The starting design was an 80-residue minibinder that laid its arginine-rich first helix across the strands and neighboring loops of a cyanobacterial ADP-ribose pyrophosphatase.

Target sequence: MLNQIELTKTVPQERWGEFFDQFSDGNRGRHISIEIMNPELGDEELIQNAPLMAMVYDRPGKGNDLVIETGKDEVTYAHTVDAPTEVLTGQSESGRMLAVWISDATGTKTLIKLQPVEP

Starting binder: NERLERRLRGQRRLRRTIRRFAKKKGVPYPDEKANEIVKEYLGGVEDDEISDELLELALEEMGYEDEEAKEAFVEIARSN

Computed backbone of the complex, before any changes:
Amino acid sequence: MLNQIELTKTVPQERWGEFFDQFSDGNRGRHISIEIMNPELGDEELIQNAPLMAMVYDRPGKGNDLVIETGKDEVTYAHTVDAPTEVLTGQSESGRMLAVWISDATGTKTLIKLQPVEP
Amino acid sequence: NERLERRLRGQRRLRRTIRRFAKKKGVPYPDEKANEIVKEYLGGVEDDEISDELLELALEEMGYEDEEAKEAFVEIARSN
Repeated sequence: MLNQIELTKTVPQERWGEFFDQFSDGNRGRHISIEIMNPELGDEELIQNAPLMAMVYDRPGKGNDLVIETGKDEVTYAHTVDAPTEVLTGQSESGRMLAVWISDATGTKTLIKLQPVEP
Repeated sequence: NERLERRLRGQRRLRRTIRRFAKKKGVPYPDEKANEIVKEYLGGVEDDEISDELLELALEEMGYEDEEAKEAFVEIARSN
């Protein structure tokens, strides 16, 4: 899946609210995995193969955090990335979203991997 | 389903309120506990049905009972 990434783009911070709203609307129900990568502590998979419900960014003057919600008819899991500093997307040749990386000031990276939509 | 969407919107509001309040206090609140509060107090409650009293009960579950904290929490919940 990730070896099919052909295009990598940074999302500027002023667009994060709009980006994640549009991302949620366009990808709701796609199954995702969430990994945390920290150079000192190593990598950890927080959740595997769960349906995306929303990714919601709260602006710097308020919460300044990103919440990733999973679930189907209710939110069954939510993870918060506090004070993110960088958002990077990975897309296929056709522009289909495959991955999102969120960095924070502690050096931790959160990787959201999106799986293909299958019947 | 419009009813489901209103419930999810309400849950998102409370979760956001918990995060903003904790940040203002400088005391992190774990995602697991926040999720439990949202489930306990807003299971089945729609966004426009979230009363000040319900918000104050959720805050009490977080360990805050003083009136200043209650006023701040409600204010945060009602803000954009």

Much of the fit was charge pairing. Binder R12 and R15 met target E69, while binder R19, R20 and K23 met target D65, D58 and D82, respectively. Binder L8 rested on target M53, and D31 in the binder's second helix hydrogen-bonded to target T80. All structures and outcomes here were computed, with a prediction rather than an assay deciding each verdict. Every swap was made in the best binder so far, called the template.

Trial 1 was L4R+V27A. L4, early in helix 1, leaned on target D73, while V27 sat in a loop without a steady partner. The mutant was predicted to bind far less avidly than the template. R4 hydrogen-bonded to the backbone of target K72, but further along the helix R19 and R20 lost their packing against target V67 and K62. Those losses may have outweighed the new bonds, though neither swap was tested alone.

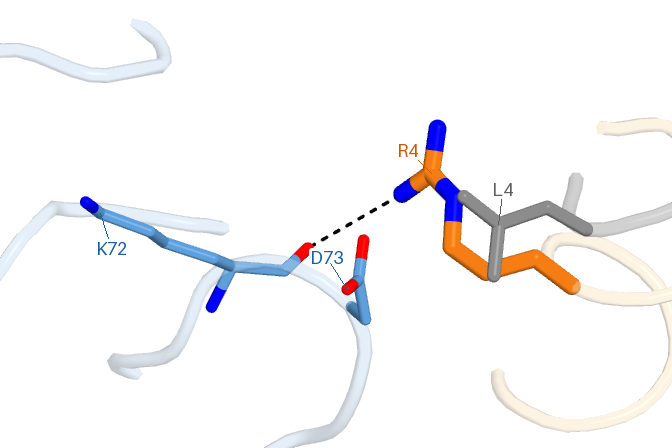
L4R beside target K72 and D73, with the old side chain gray, the new one orange and target residues blue. These views use one predicted model apiece and draw its polar contacts as dashes; the text counts only contacts that most of the models share.

Trial 2 was R15K+S79A. R15 paired with target E69 and lay against target V75, while S79 in helix 4 grazed target K62. The pair seemed highly unfavorable to predicted binding, and the binder could not be placed reliably. Lysine keeps the charge, so arginine's reach and broad hydrogen-bonding tip may have mattered, unless S79A was responsible.

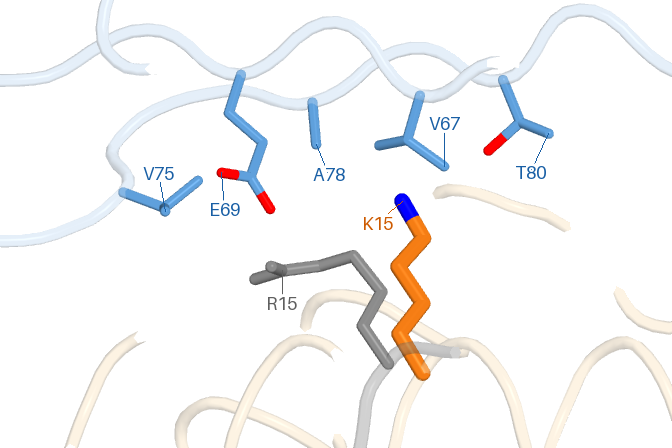
R15K with target V67, E69, V75, A78 and T80.

Trial 3 was L4R+L42A+I50L+N80L. L4 touched target D73, the backbone of N80 bonded to target R59, and L42 and I50 had no lasting target contact. Checked in silico, this looked like a major downgrade, with no dependable binding mode. L4R had now appeared in two losses, but trimming L42 could also have loosened the binder's fold.

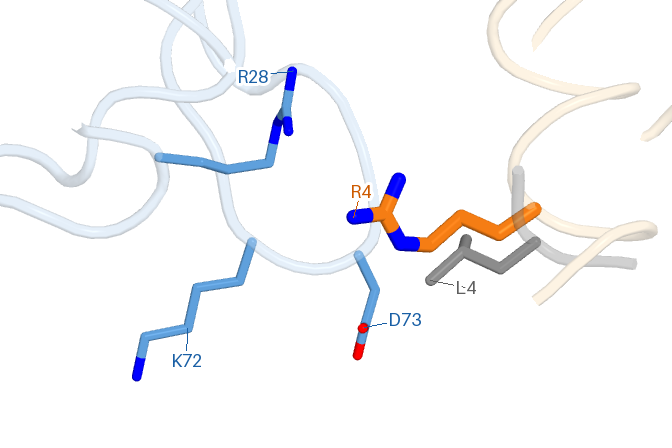
L4R with target R28, K72 and D73.

Trial 4 was L8F+Q11L+R16L+R19P, all in helix 1. L8 touched target M53, Q11 skimmed target V75, R16 lay against target D58, and R19 engaged target D65, V67 and T80. Relative to the template, the swaps greatly weakened the modelled association, and no clear placement emerged. Removing two positive charges beside aspartates probably hurt, as would a helix-breaking proline.

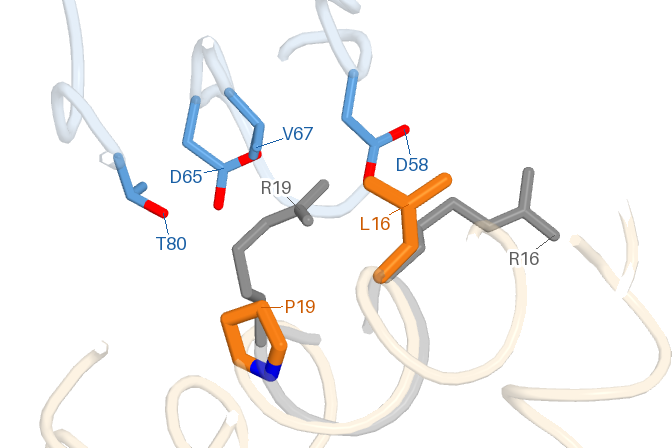
R19P and R16L, with the variant laid onto the earlier pose, near target D58, D65, V67 and T80.

Trial 5 was A22L+P30D+G44D+A72S. A22 lay in helix 1, P30 and G44 in loops, and A72 in helix 4, none in steady contact with the target. In predicted binding, the result was superior to the template, and all four swaps were carried forward. The new residues also stayed off the target, but binder Y29 settled against target T80. A subtle adjustment of that binder loop was possible, though no single swap could be credited.

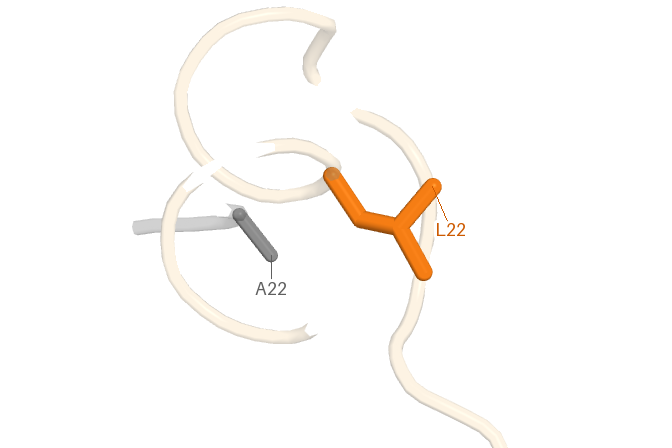
A22L, with no target residue close enough to draw.

Trial 6 was L4I+R19E. In the new template, L4 only brushed target K72 and D73, while R19 formed salt bridges with target D58 and D65 and lay against target T80. Predicted affinity turned out lower. I4 rested on target D73, and E19 still touched target T80, but its negative charge sat near target D65 and D82. Trading attraction for repulsion was the likely cost.

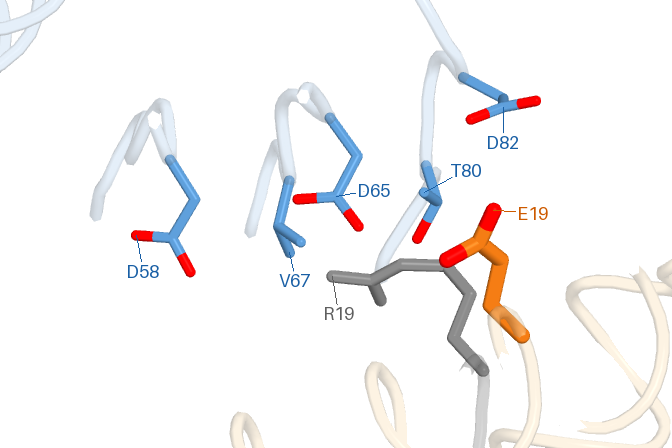
R19E with target D58, D65, V67, T80 and D82.

Trial 7 was R16K alone. R16 formed a salt bridge with target D58 and lay against the like-charged target K62. The mutant was expected to bind less avidly than the template. K16 kept the bridge but lost the contact with target K62. Charge alone was apparently insufficient, perhaps because arginine's flat guanidinium group offers more packing surface.

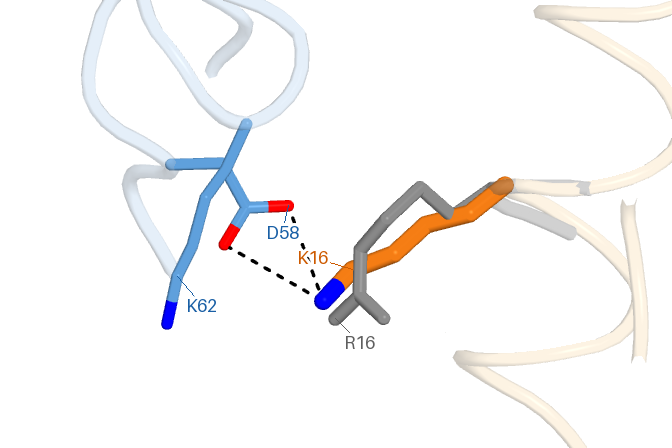
R16K with target D58 and K62.

Trial 8 was R19E+N35Y. R19 bridged target D58 and D65, and N35 in helix 2 nestled against target A78 and bonded to its backbone. In the calculation, the combination seemed strongly unfavorable to binding. The binder shifted, with E19 hydrogen-bonding to target T80 and Y35 to the backbone of target V75. These bonds presumably could not replace the lost salt bridges.

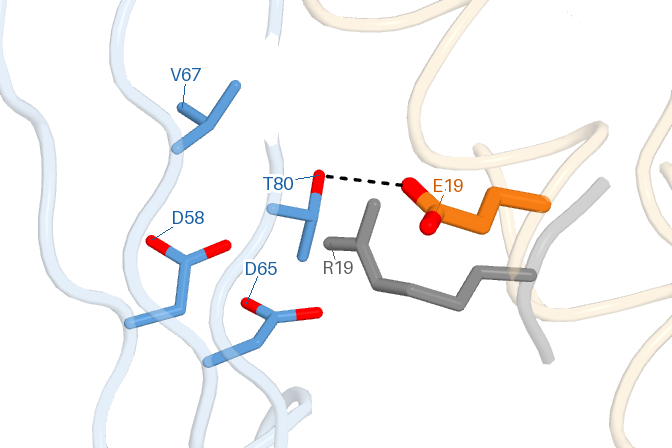
R19E with target D58, D65, V67 and T80.

Trial 9 was L4R+K24E+Y29V+N35Q. L4 grazed target K72 and D73, K24 had no steady partner, Y29 touched target T80, and N35 held the backbone of target A78. Checked computationally, this looked like a severe downgrade, and the binder's position was unresolved. Valine may have been too short at 29, or glutamine too long at 35, but the effects could not be separated.

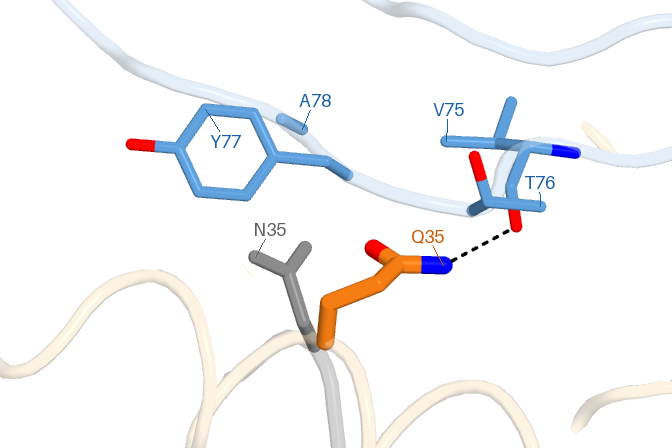
N35Q with target V75, T76, Y77 and A78.

Trial 10 was R19V+R20T+Y29Q+D31S. R19 paired with target D58 and D65, R20 bonded to the backbone of target K62, Y29 touched target T80, and D31 bonded to target H79 and T80. Against the template, the predicted association weakened sharply, leaving no trustworthy complex. Disturbing the charged face and the neighboring hydrogen bonds together likely removed too much support.

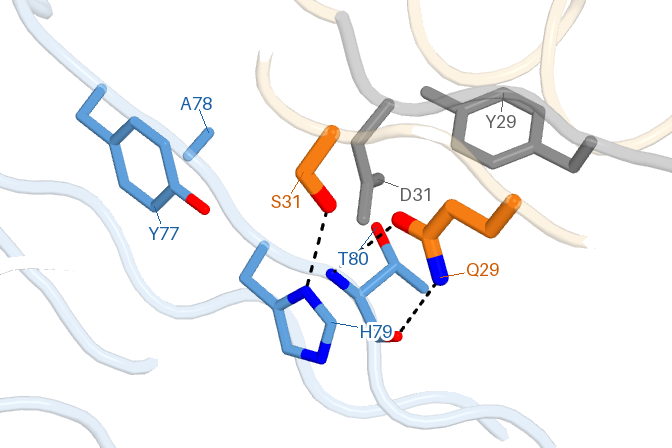
D31S and Y29Q with target Y77, A78, H79 and T80.

Trial 11 was D31T alone. D31 sat against target H79 and T80, hydrogen-bonding to both, including the latter's backbone. For binding, the swap was predicted to make the design far inferior to the template. The binder moved, T31 ended up against target V75, and binder L8 and R12 lost their respective links to target M53 and E69. The carboxylate, which can accept several hydrogen bonds, probably kept the whole interface in register.

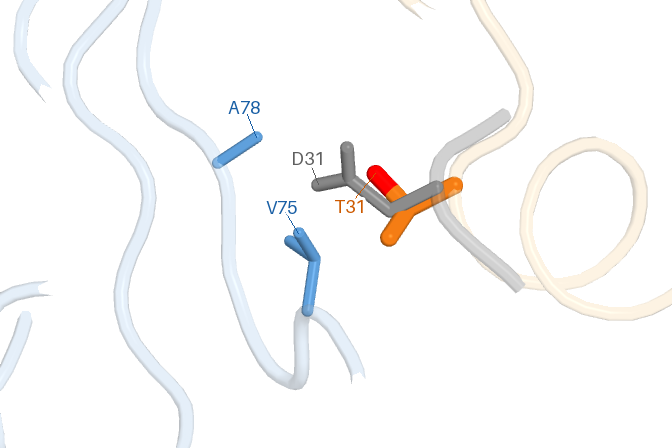
D31T, with the old binder laid onto the new pose, near target V75 and A78.

Trial 12 was L8Y+K23R+D31S+N35Y. L8 touched target M53, K23 paired with target D82, D31 held target H79 and T80, and N35 met target A78. Computed affinity came out much lower, without a credible docked arrangement. Losing D31 was a plausible cause given trial 11, although the bulky tyrosines might also have fitted poorly.

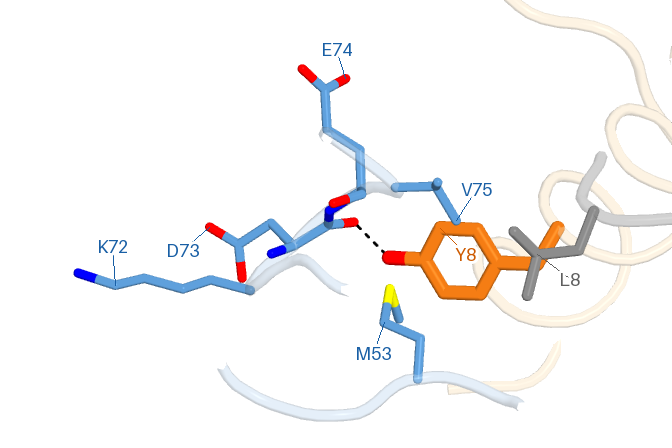
L8Y with target M53, K72, D73, E74 and V75.

Trial 13 was R12K+R15E+R19K+N35S. R12 and R15 shared target E69, R19 bridged target D58 and D65, and N35 bonded to target A78. This mutant was predicted to bind much less avidly than the template, and where it sat remained uncertain. E15 would probably repel target E69, while the lysines would offer fewer hydrogen bonds than arginines.

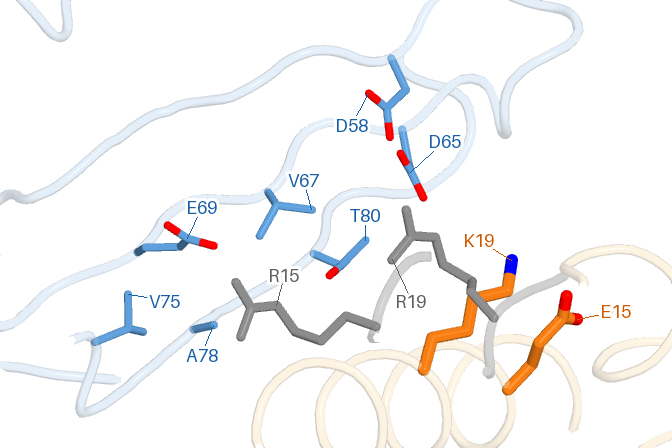
R19K and R15E with target residues including D58, D65 and E69.

Trial 14 was R7Y+R16W. R7 made glancing contact with target D73, and R16 engaged target D58 and K62. Placed in the template, the pair appeared very unfavorable to modelled binding, and no reliable geometry resulted. Tryptophan could not keep the salt bridge and may have crowded this polar spot, though R7Y might have contributed.

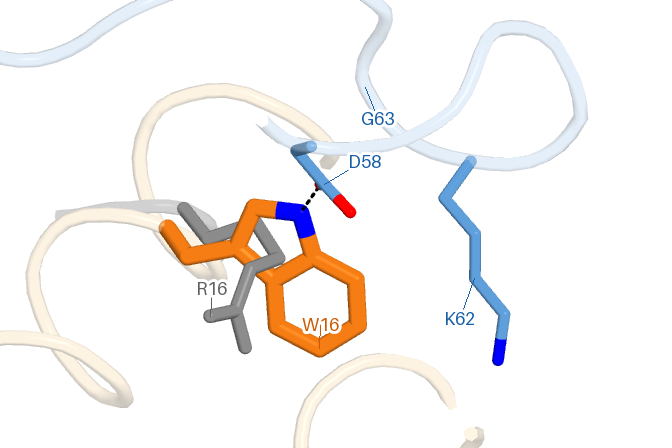
R16W with target D58, K62 and G63.

Trial 15 was E65D+S79E. Neither binder E65, in a loop, nor S79, in helix 4, had a persistent target contact in the template. In silico, this looked like an upgrade, and both swaps were kept. E79 formed a salt bridge with target K62, while the binder's new D65 stayed off the target. Pairing an acid with that lysine was the likelier explanation, although S79E was not isolated.

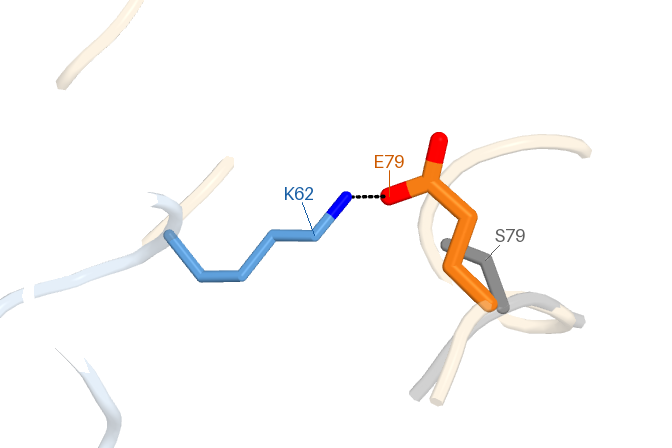
S79E, with the old binder laid onto the new pose, beside target K62.

Trial 16 was R16P, at a helix 1 position that rested against target D58. Compared with the template, the swap drastically weakened the predicted association, and the binder found no convincing seat. Proline removes both the charge and a backbone hydrogen-bond donor, so it probably distorted the main binding helix as well.

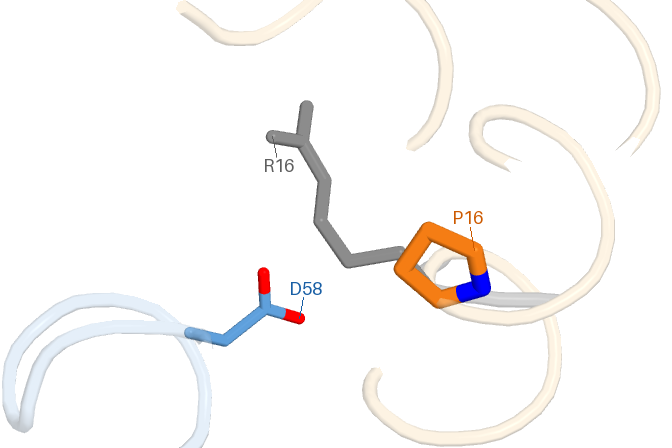
R16P beside target D58.

Trial 17 was R15M+K23R+Y29R+N35E. R15 engaged target E69 and V75, K23 met target G63 and D82, Y29 touched target T80, and N35 skimmed target Y77 and A78. In expected binding, the variant was far inferior to the template, with no well-defined complex. Methionine could not form the salt bridge to target E69, one plausible cause among several.

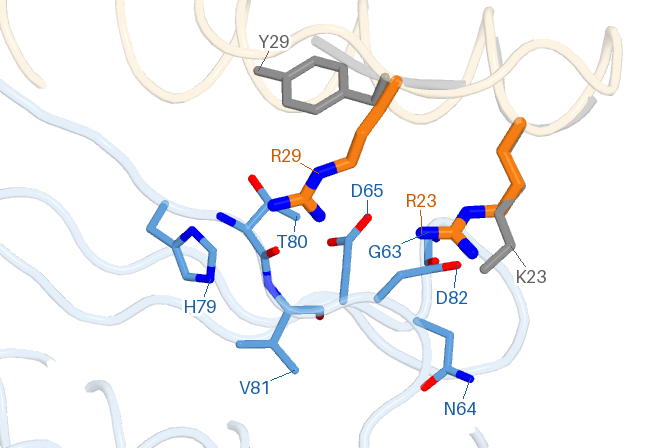
K23R and Y29R, with the variant laid onto the earlier pose, near target residues including G63, D65, T80 and D82.

Trial 18 was A69S, at a helix 4 position with no regular target contact. Predicted affinity turned out higher, and the swap joined the template. S69 also stayed clear of the target. Elsewhere, binder R16 and R19 gained salt bridges to target D58, while binder R20 left that aspartate for the backbone of target K62. Some packing against target D73 and V67 was lost. The effect was presumably indirect, and the contacts did not reveal how serine caused it.

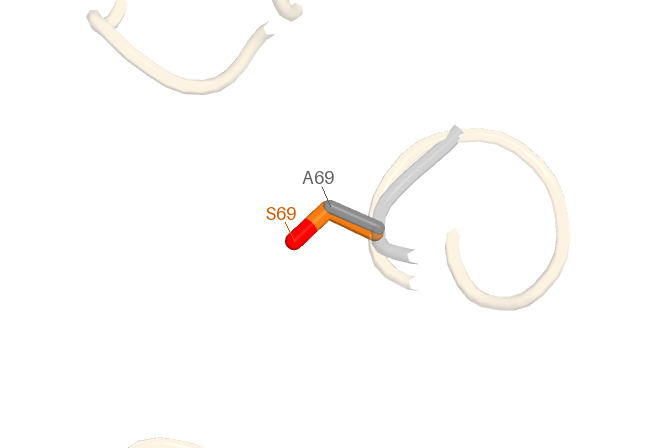
A69S, with the old binder laid onto the new pose and no target residue close enough to draw.

Trial 19 was R12V+R19I. R12 touched target V56 and paired with target E69, while R19 bridged target D58 and D65 and touched target T80. The mutant was expected to bind far less avidly than the template, and its placement was unreliable. Short, branched hydrophobic residues could not pair with those acids and may also have destabilized the helix.

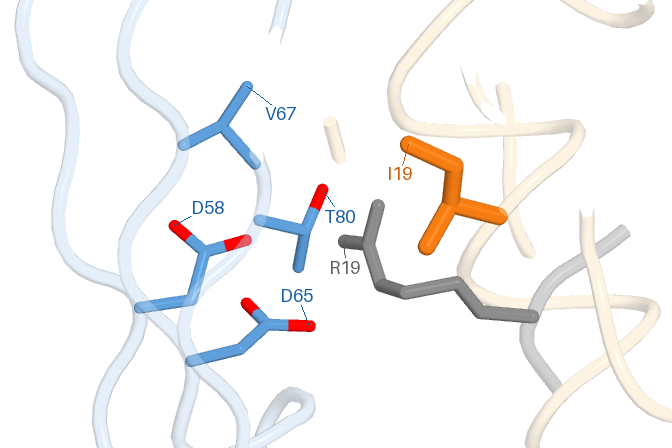
R19I with target D58, D65, V67 and T80.

The best design overall came from trial 18. It carried A22L+P30D+G44D+E65D+A69S+A72S+S79E and was predicted to bind far better than the start, with a confidently modelled interface.

Final binder: NERLERRLRGQRRLRRTIRRFLKKKGVPYDDEKANEIVKEYLGDVEDDEISDELLELALEEMGYDDEESKESFVEIAREN

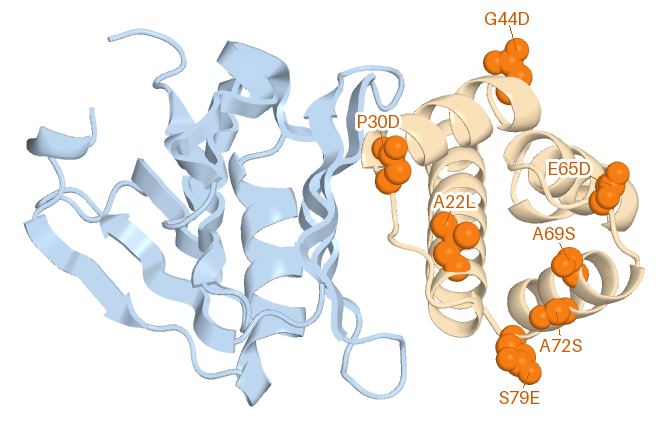
The whole final complex, with the target pale blue, the binder pale orange and side chains that differ from the start as orange spheres.

For this target, the predictions favored a helix presenting long, positive side chains to the acidic strands: binder R12 and R15 for target E69, R16 for target D58, and R19 for target D58 and D65. Arginine outperformed lysine at position 16, the only place that exchange was tested alone. Around this row, binder L8 supplied a hydrophobic partner for target M53, and binder R7 and R20 bonded to the backbone at target D73 and K62. A second patch favored aspartate at binder position 31 against target H79 and T80, supported by the aromatic Y29 on target T80 and the amide of N35 at the backbone of target A78.

The predicted gains all came from positions that had lacked steady target contacts. An acid at binder position 79 may have helped, although its bridge to target K62 was not among the final contacts. The predictions disfavored threonine at binder position 31, proline in helix 1, and variants that put acidic or hydrophobic residues in the arginine row. They favored keeping that row and D31 intact while adjusting the scaffold around them.